The target is B9 domain-containing protein 2, a component of the transition zone at the base of cilia.

Target sequence: AELHLIGQIVGASGFPSSSLFCKWGIHTGSAWKLLSGLREGQTQVDHPQLGDVAYWSHPIDVHFATKGLQGWPKLHVQVWHQDPFGRRELYGYGFCHVPCSPGWHALACVTWQPLGSWQERLSQLFVGGGPQLLNSDLIYTGADRYRLQTVAAGTVHLELGVLLRHFARYGVEC

Starting minibinder: MDEEEEEKEERKEEKEDFLKQIAEIWERALKRSLSDKGRGSSGRDKFLKRFRKRLKFIAQYYFEDDDDDDDDEEEED

This is the structural model for those sequences.
């Protein structure tokens, strides 16, 4: 079975500052194989003249194959602030499930801002401590625990086109 | 129907379903872009142009007629 995800990270709202960029990635289970495209990336920094709404229009264009429904793709996002000196600060992180039905989907990914020492720990997980062992799975597992020590932050807005091929044999018609 | 004819019909239905998905996605994306004229509309217009091209490529990739490949070598200079 094959999945195409073609869309964009439109922008973000509800963050306390401008000069934001977004890091993103798509996490899948072991039954999924990336056939083409980039499963992770980073937007440019947006500098809105007025307000706190960022607009990136960053493309997502990936193609997966799978042997089953287990480990359905999940999208993670990180919103970063870049100060005038080029320093980067994590403002929020979040996850959302990729829709399982074909169509054009507008998604709102709520993010959470880490507090104190948790902010530094999460930055190390995203910025590159141990490379493969600090991937999205680890963040995914730790995110539920870390939510007890975070506050709600802004929202990342996405639009995703979902194309499904040969999923009918698994009963996916959502 | 024999097994070979059933396979041909199944491939036809899968093709039609996939093309319907593509058409619906394009229509919804275009409709949303036409209604959204705020900040960032320029980036959205560039996305739509690229998006249409990608959808055409995907449709052609899966459903290009293999029988048509024979004619590529007959083109003149």
């Amino acid at each position: 079975a094959e999945l195409h995800l073609i869309g964009q990270i439109v922008g973000a709202s509800g963050f306390p500052s401008s000069s934001l960029f977004c890091k993103w990635g798509i996490h899948t289970g072991s039954a999924w194989k990336l056939l083409s495209g980039l499963r992770e990336g980073q937007t440019q920094v947006d500098h809105p003249q007025l307000g706190d709404v960022a607009y990136w229009s960053h493309p997502i264009d990936v193609h997966f194959a799978t042997k089953g429904l287990q480990g359905w793709p999940k999208l993670h996002v990180q919103v970063w602030h870049q100060d005038p000196f080029g320093r980067r600060e994590l403002y929020g992180y979040g996850f959302c499930h990729v829709p399982c039905s074909p169509g054009w989907h507008a998604l709102a990914c709520v993010t959470w801002q880490p507090l104190g020492s948790w902010q530094e720990r999460l930055s190390q997980l995203f910025v590159g401590g141990g490379p493969q062992l600090l991937n999205s799975d680890l963040i995914y597992t730790g995110a539920d625990r870390y939510r007890l020590q975070t506050v709600a932050a802004g929202t990342v807005h996405l639009e995703l086109g979902v194309l499904l091929r040969h999923f009918a044999r698994y009963g996916v018609e959502c | 129907m024999d097994e070979e004819e059933e396979e041909k019909e199944e491939r036809k239905e899968e093709k039609e379903d996939f093309l319907k998905q593509i058409a619906e996605i394009w229509e919804r994306a275009l409709k949303r872009s036409l209604s959204d004229k705020g900040r960032g509309s320029s980036g959205r217009d560039k996305f739509l142009k690229r998006f249409r091209k990608r959808l055409k490529f995907i449709a052609q990739y899966y459903f290009e007629d293999d029988d048509d490949d024979d004619d590529d070598e007959e083109e003149e200079d």

The site is mostly β-strand, with the target's Ile6, Trp104 and Leu163 amid charged Asp61, Glu159 and Arg165. The binder covers it with two helices and their connecting loop. All structures and binding effects here are computed and would need checking by experiment. Throughout, changed residues belong to the binder, and their contact partners to the target.

## Variant 1

Problem: Loop Arg39 forms a salt bridge with target Asp46, and second-helix Arg54 another with Asp61. Does R39H+R54N strengthen binding?

Solution: No, predicted binding gets far weaker. No reliable complex emerges, perhaps because both charge pairs are removed.

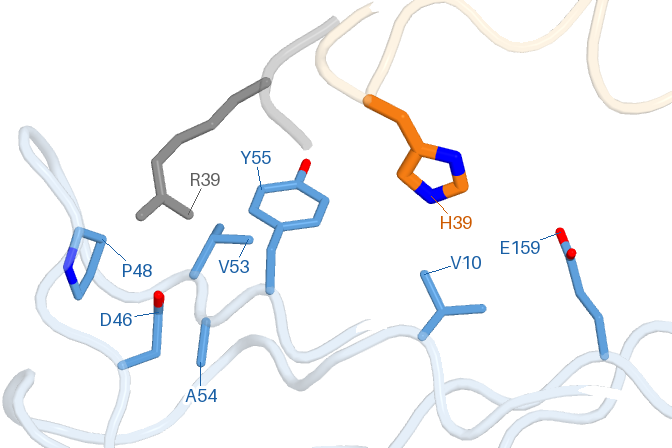
R39H near target Asp46 and Tyr55, with the old side chain gray, the new orange and target residues blue. These views use one predicted model apiece and draw its polar contacts as dashes; some don't hold up in repeat predictions, and the text doesn't count them.

## Variant 2

Problem: First-helix Arg32 pairs with target Glu159. On the second helix, Arg54 pairs with Asp61, Leu55 grazes Ile6, and Ile58 touches His4 and Ile6. Is binding lost with R32H+R54N+L55Y+I58A?

Solution: Yes, modelled binding declines sharply, and the binder's placement is uncertain. Lost salt bridges and packing could both contribute.

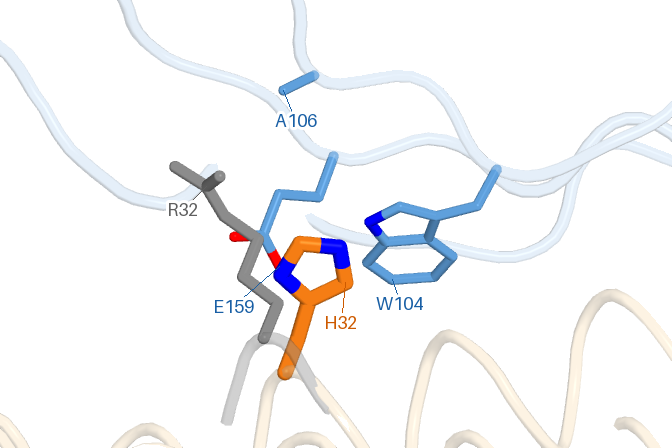
R32H beside target Trp104 and Glu159.

## Variant 3

Problem: First-helix Glu14 hydrogen-bonds to target His166, while loop Gly40 skims Tyr55. With E14D+G40P, is binding tightened or loosened?

Solution: Greatly tightened, by the look of the prediction. Asp14 forms a salt bridge with Arg165, and Pro40 rests against Tyr55, possibly stiffening the loop. Binder Arg39 also trades Asp46 for Glu159. Either change could be responsible, and both enter the best design so far.

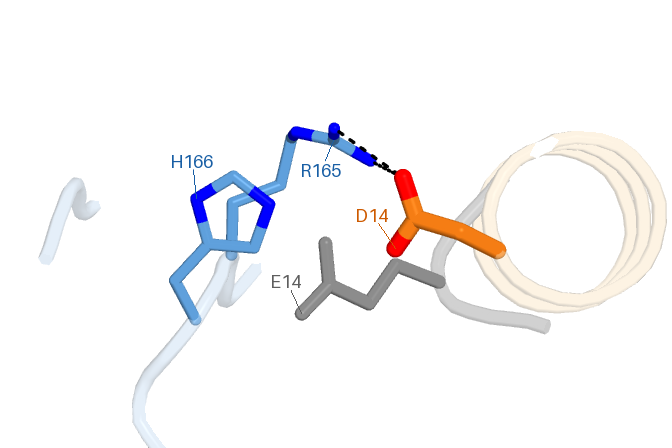
E14D beside target Arg165 and His166.

## Variant 4

Problem: First-helix Glu4 has no lasting contact, Arg28 leans on target Trp104, and Ile58 now touches His4 and Leu163. Does E4A+R28Q+I58L damage binding?

Solution: It doesn't; computed binding is about stable. Gln28 adds a hydrogen bond to Trp104's backbone, while Leu58 keeps only His4, so gains and losses may cancel. The changes are not kept.

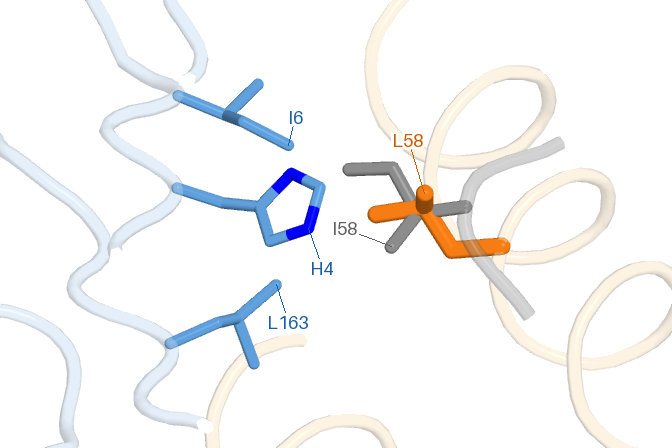
I58L among target His4, Ile6 and Leu163.

## Variant 5

Problem: First-helix Ala29 touches target Trp104, and second-helix Phe47 covers Gly7, Gln8 and Trp104. How would A29H+F47Q change engagement?

Solution: It greatly weakens predicted engagement. His29 still meets Trp104, but Gln47 only brushes Ser57. Losing the flat ring over the target's strands is the likelier cause, though it is not tested alone.

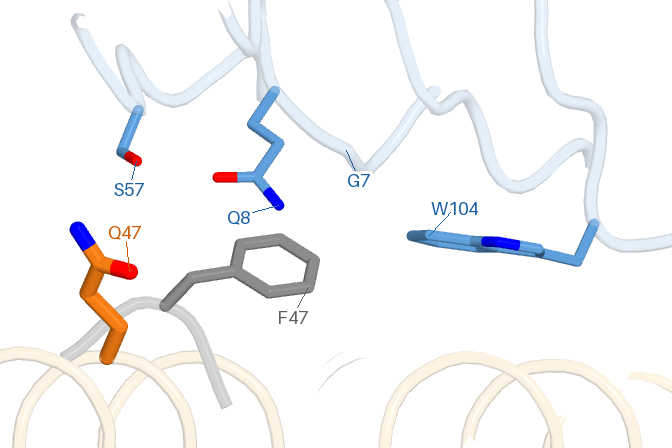
F47Q with target Gly7, Gln8, Ser57 and Trp104.

## Variant 6

Problem: On the first helix, Arg11 and Lys15 lack steady partners, and Ile25 touches target Gly103, Gly161 and Leu163. Second-helix Gly43 grazes Ser57. Does R11E+K15L+I25V+G43M strengthen binding?

Solution: Yes, it strengthens modelled binding. Glu11 pairs with Arg165 and hydrogen-bonds to His166, Leu15 lies against Arg165, and Met43 spans Tyr55, Trp56 and Ser57. Val25 retains Gly103 and Leu163. Better charge matching and more buried surface plausibly help, and all four changes carry forward.

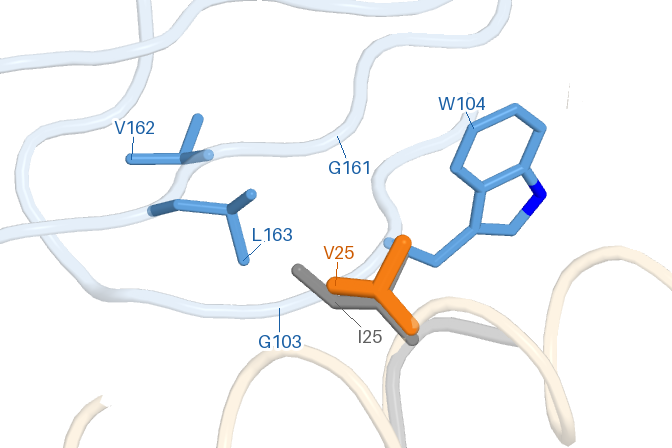
I25V beside target Gly103, Gly161 and Leu163.

## Variant 7

Problem: First-helix Phe18 nestles among target His4, Leu163, Leu164 and Arg165, and Gln21 hydrogen-bonds to Leu164's backbone. Arg32 and Arg54 pair with Glu159 and Asp61. Is binding lost with F18I+Q21R+R32E+R54N?

Solution: Yes, predicted binding declines steeply. There is no dependable structure to inspect, but removing a ring and two salt bridges is probably costly, and Glu32 may repel target Glu159.

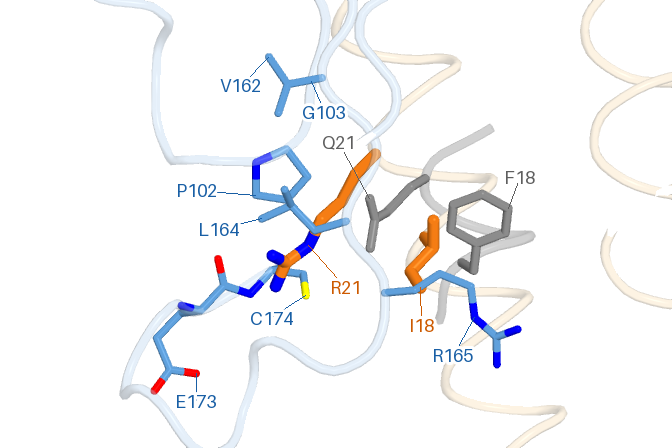
F18I+Q21R overlaid on the earlier design's pose, near target Pro102, Leu164 and Arg165.

## Variant 8

Problem: Gln21 holds the target's Leu164 backbone, Met43 covers Tyr55 through Ser57, second-helix Phe51 touches Ile6 and Trp104, and Arg54 pairs with Asp61. With Q21M+M43I+F51L+R54W, is binding tightened or loosened?

Solution: Much loosened, the prediction suggests, with no trustworthy placement. One possible reason is that Met21 and Trp54 cannot reproduce the old hydrogen bond and salt bridge.

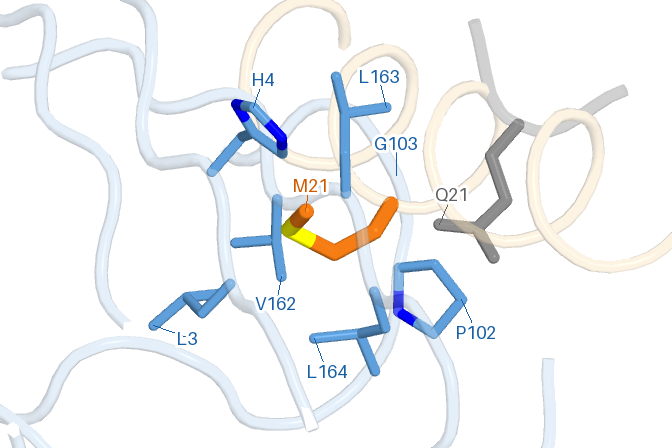
Q21M overlaid on the earlier design's pose, near target Pro102, Leu163 and Leu164.

## Variant 9

Problem: Met43 lies across target Tyr55, Trp56 and Ser57, and second-helix Arg50 rests on Pro59. Does M43S+R50E damage binding?

Solution: It does; computed binding suffers. Ser43 hydrogen-bonds to Ser57, while Glu50 finds no stable partner. The new bond apparently cannot repay the lost packing.

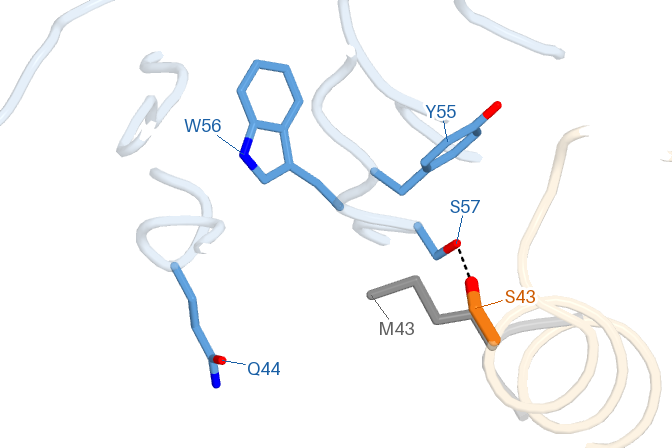
M43S beside target Tyr55, Trp56 and Ser57.

## Variant 10

Problem: Phe18 contacts target His4 and Leu163 through Arg165, Ala29 meets Trp104, and Pro40 meets Tyr55. How would F18M+A29G+P40D change engagement?

Solution: It weakens modelled engagement severely. Met18 keeps only Arg165, while Gly29 and Asp40 scarcely reach their partners. Thinner packing is a likely cause, perhaps compounded by a more flexible backbone.

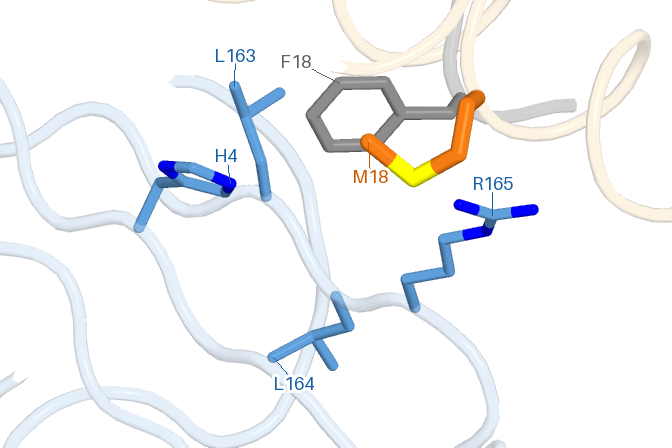
F18M among target His4, Leu163, Leu164 and Arg165.

## Variant 11

Problem: First-helix Ile22 sits against target Leu163, and Ile58 against His4. Does I22M+I58D strengthen binding?

Solution: No, binding is predicted to get much weaker, and the contacts cannot be assigned. Aspartate may be expensive to bury beside this largely nonpolar patch, although Met22 could also contribute.

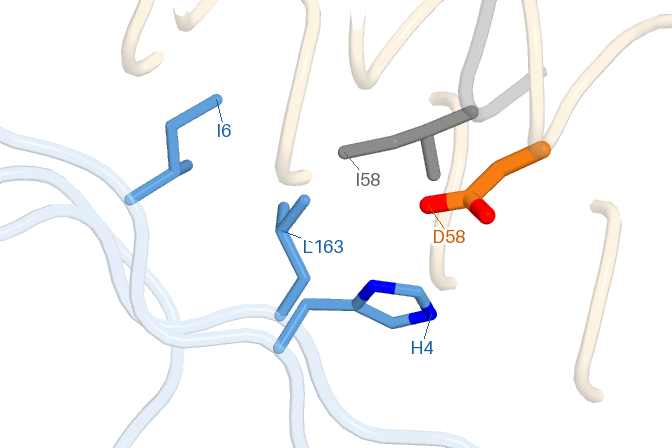
I58D overlaid on the earlier design's pose, near target His4, Ile6 and Leu163.

## Variant 12

Problem: Ala29 touches target Trp104. Second-helix Tyr62 hydrogen-bonds to Glu2 and His4 and leans on Arg165. Is binding lost with A29Q+Y62W?

Solution: No, predicted binding is roughly preserved. Gln29 hydrogen-bonds to Trp104 and Glu159, while Trp62 keeps the His4 bond but merely touches Glu2. These exchanges may balance, and neither change is retained.

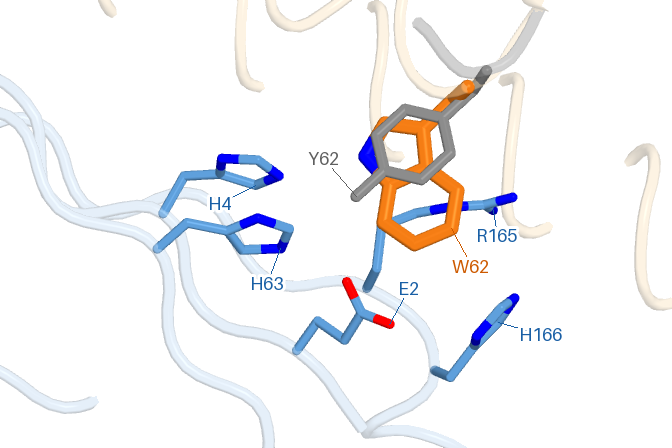
Y62W with target Glu2, His4 and Arg165.

## Variant 13

Problem: Arg39 touches target Val10 and Tyr55 and pairs with Glu159. Arg50 meets Pro59, and Phe51 meets Ile6 and Trp104. With R39M+R50W+F51L, is binding tightened or loosened?

Solution: Tightened, going by the model. Met39 keeps only Tyr55, Leu51 retains both partners, and Trp50 spreads over Ile6, Pro59 and Asp61. Its broad ring may outweigh the lost salt bridge. All three changes join the best design so far.

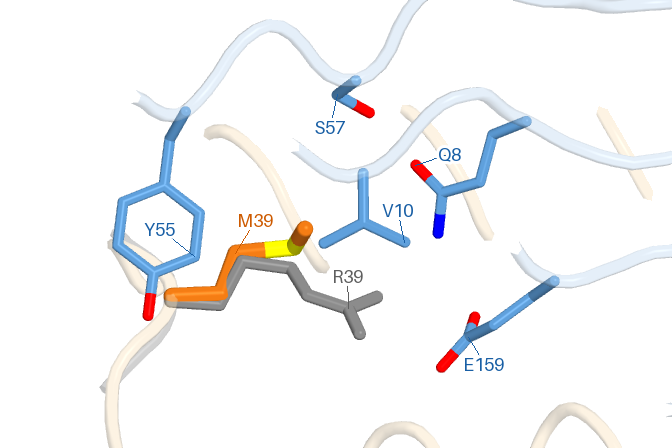
R39M near target Val10, Tyr55 and Glu159.

## Variant 14

Problem: Asp14 pairs with target Arg165, Met39 touches Tyr55, Leu55 touches Ile6, and Tyr62 hydrogen-bonds to Glu2, His4 and His63. Does D14N+M39E+L55N+Y62Q damage binding?

Solution: It does; computed binding suffers badly, leaving no convincing arrangement. Neutralizing Asp14 while making three packing residues more polar probably undermines several patches at once.

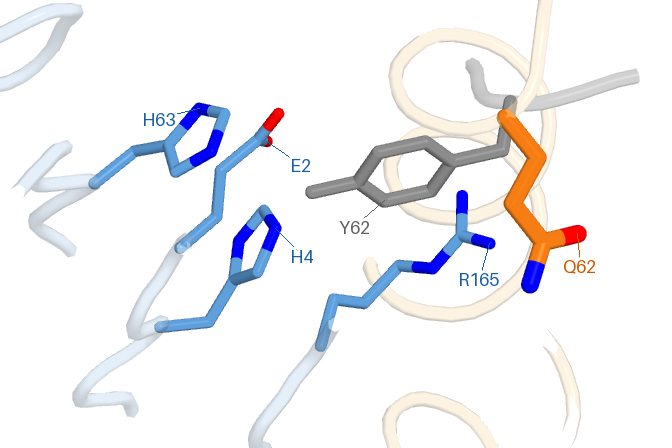
Y62Q overlaid on the earlier design's pose, near target Glu2, His4 and His63.

## Variant 15

Problem: Phe18 and Ile58 both touch target His4 and Leu163, and loop Gly38 skims Tyr55. How would F18P+G38K+I58K change engagement?

Solution: It weakens predicted engagement. Lys58 gains a salt bridge with Asp61 and Lys38 still skims Tyr55, but Pro18 makes no lasting contact, and binder Glu11 and Asp14 lose their bridges to Arg165. Proline may distort the first helix.

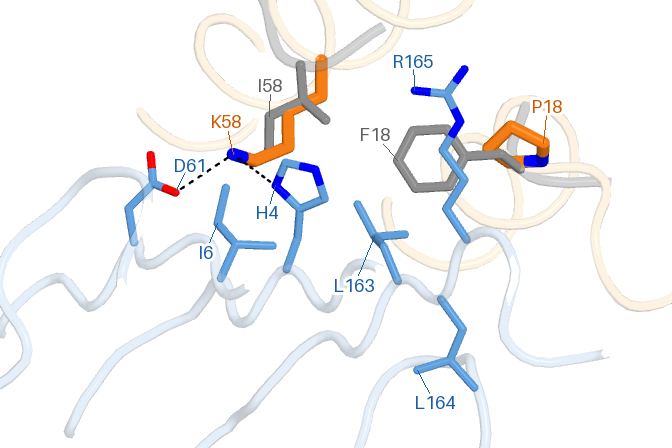
F18P+I58K with target His4, Asp61, Leu163 and Arg165.

## What the target wants

The best design overall is variant 13, carrying R11E+E14D+K15L+I25V+R39M+G40P+G43M+R50W+F51L. It is predicted to bind far better than the start.

Final sequence: MDEEEEEKEEEKEDLEDFLKQIAEVWERALKRSLSDKGMPSSMRDKFLKWLRKRLKFIAQYYFEDDDDDDDDEEEED

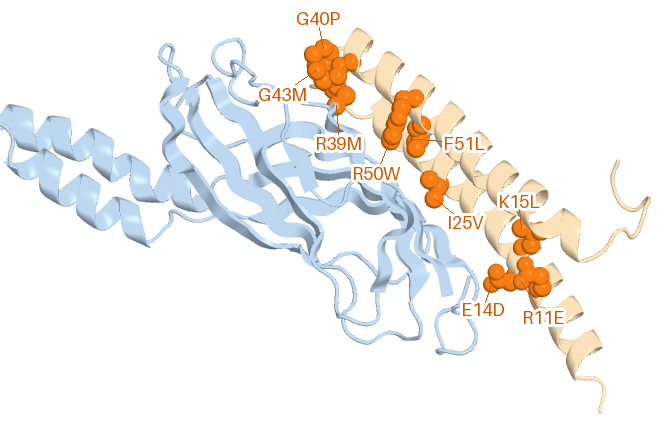
The final complex, with the target pale blue, the binder pale orange and changed side chains as orange spheres.

Because changes come in groups, preferences at single positions are inferences. On the binder's first helix, the predictions favor acidic residues at 11 and 14 facing target Arg165 and His166, with leucine at 15 alongside. They also favor an aromatic ring at 18 and aliphatic side chains at 22 and 25 over target Leu163, plus a hydrogen-bonding residue at 21.

In the loop and second helix, they favor binder Pro40 and Met43 against target Tyr55, and rings at 47 and 50 with nonpolar 51, 55 and 58 across target Ile6, Trp104 and Leu163. Position 62 suits a hydrogen-bonding aromatic beside target His4. Arginines at 32 and 54 match target Glu159 and Asp61, whereas the one at 39 appears dispensable.

The predictions argue against combinations that remove the rings at 18 or 47, replace binder Arg54, shrink 43, put a charge at 58, or place proline within the first helix.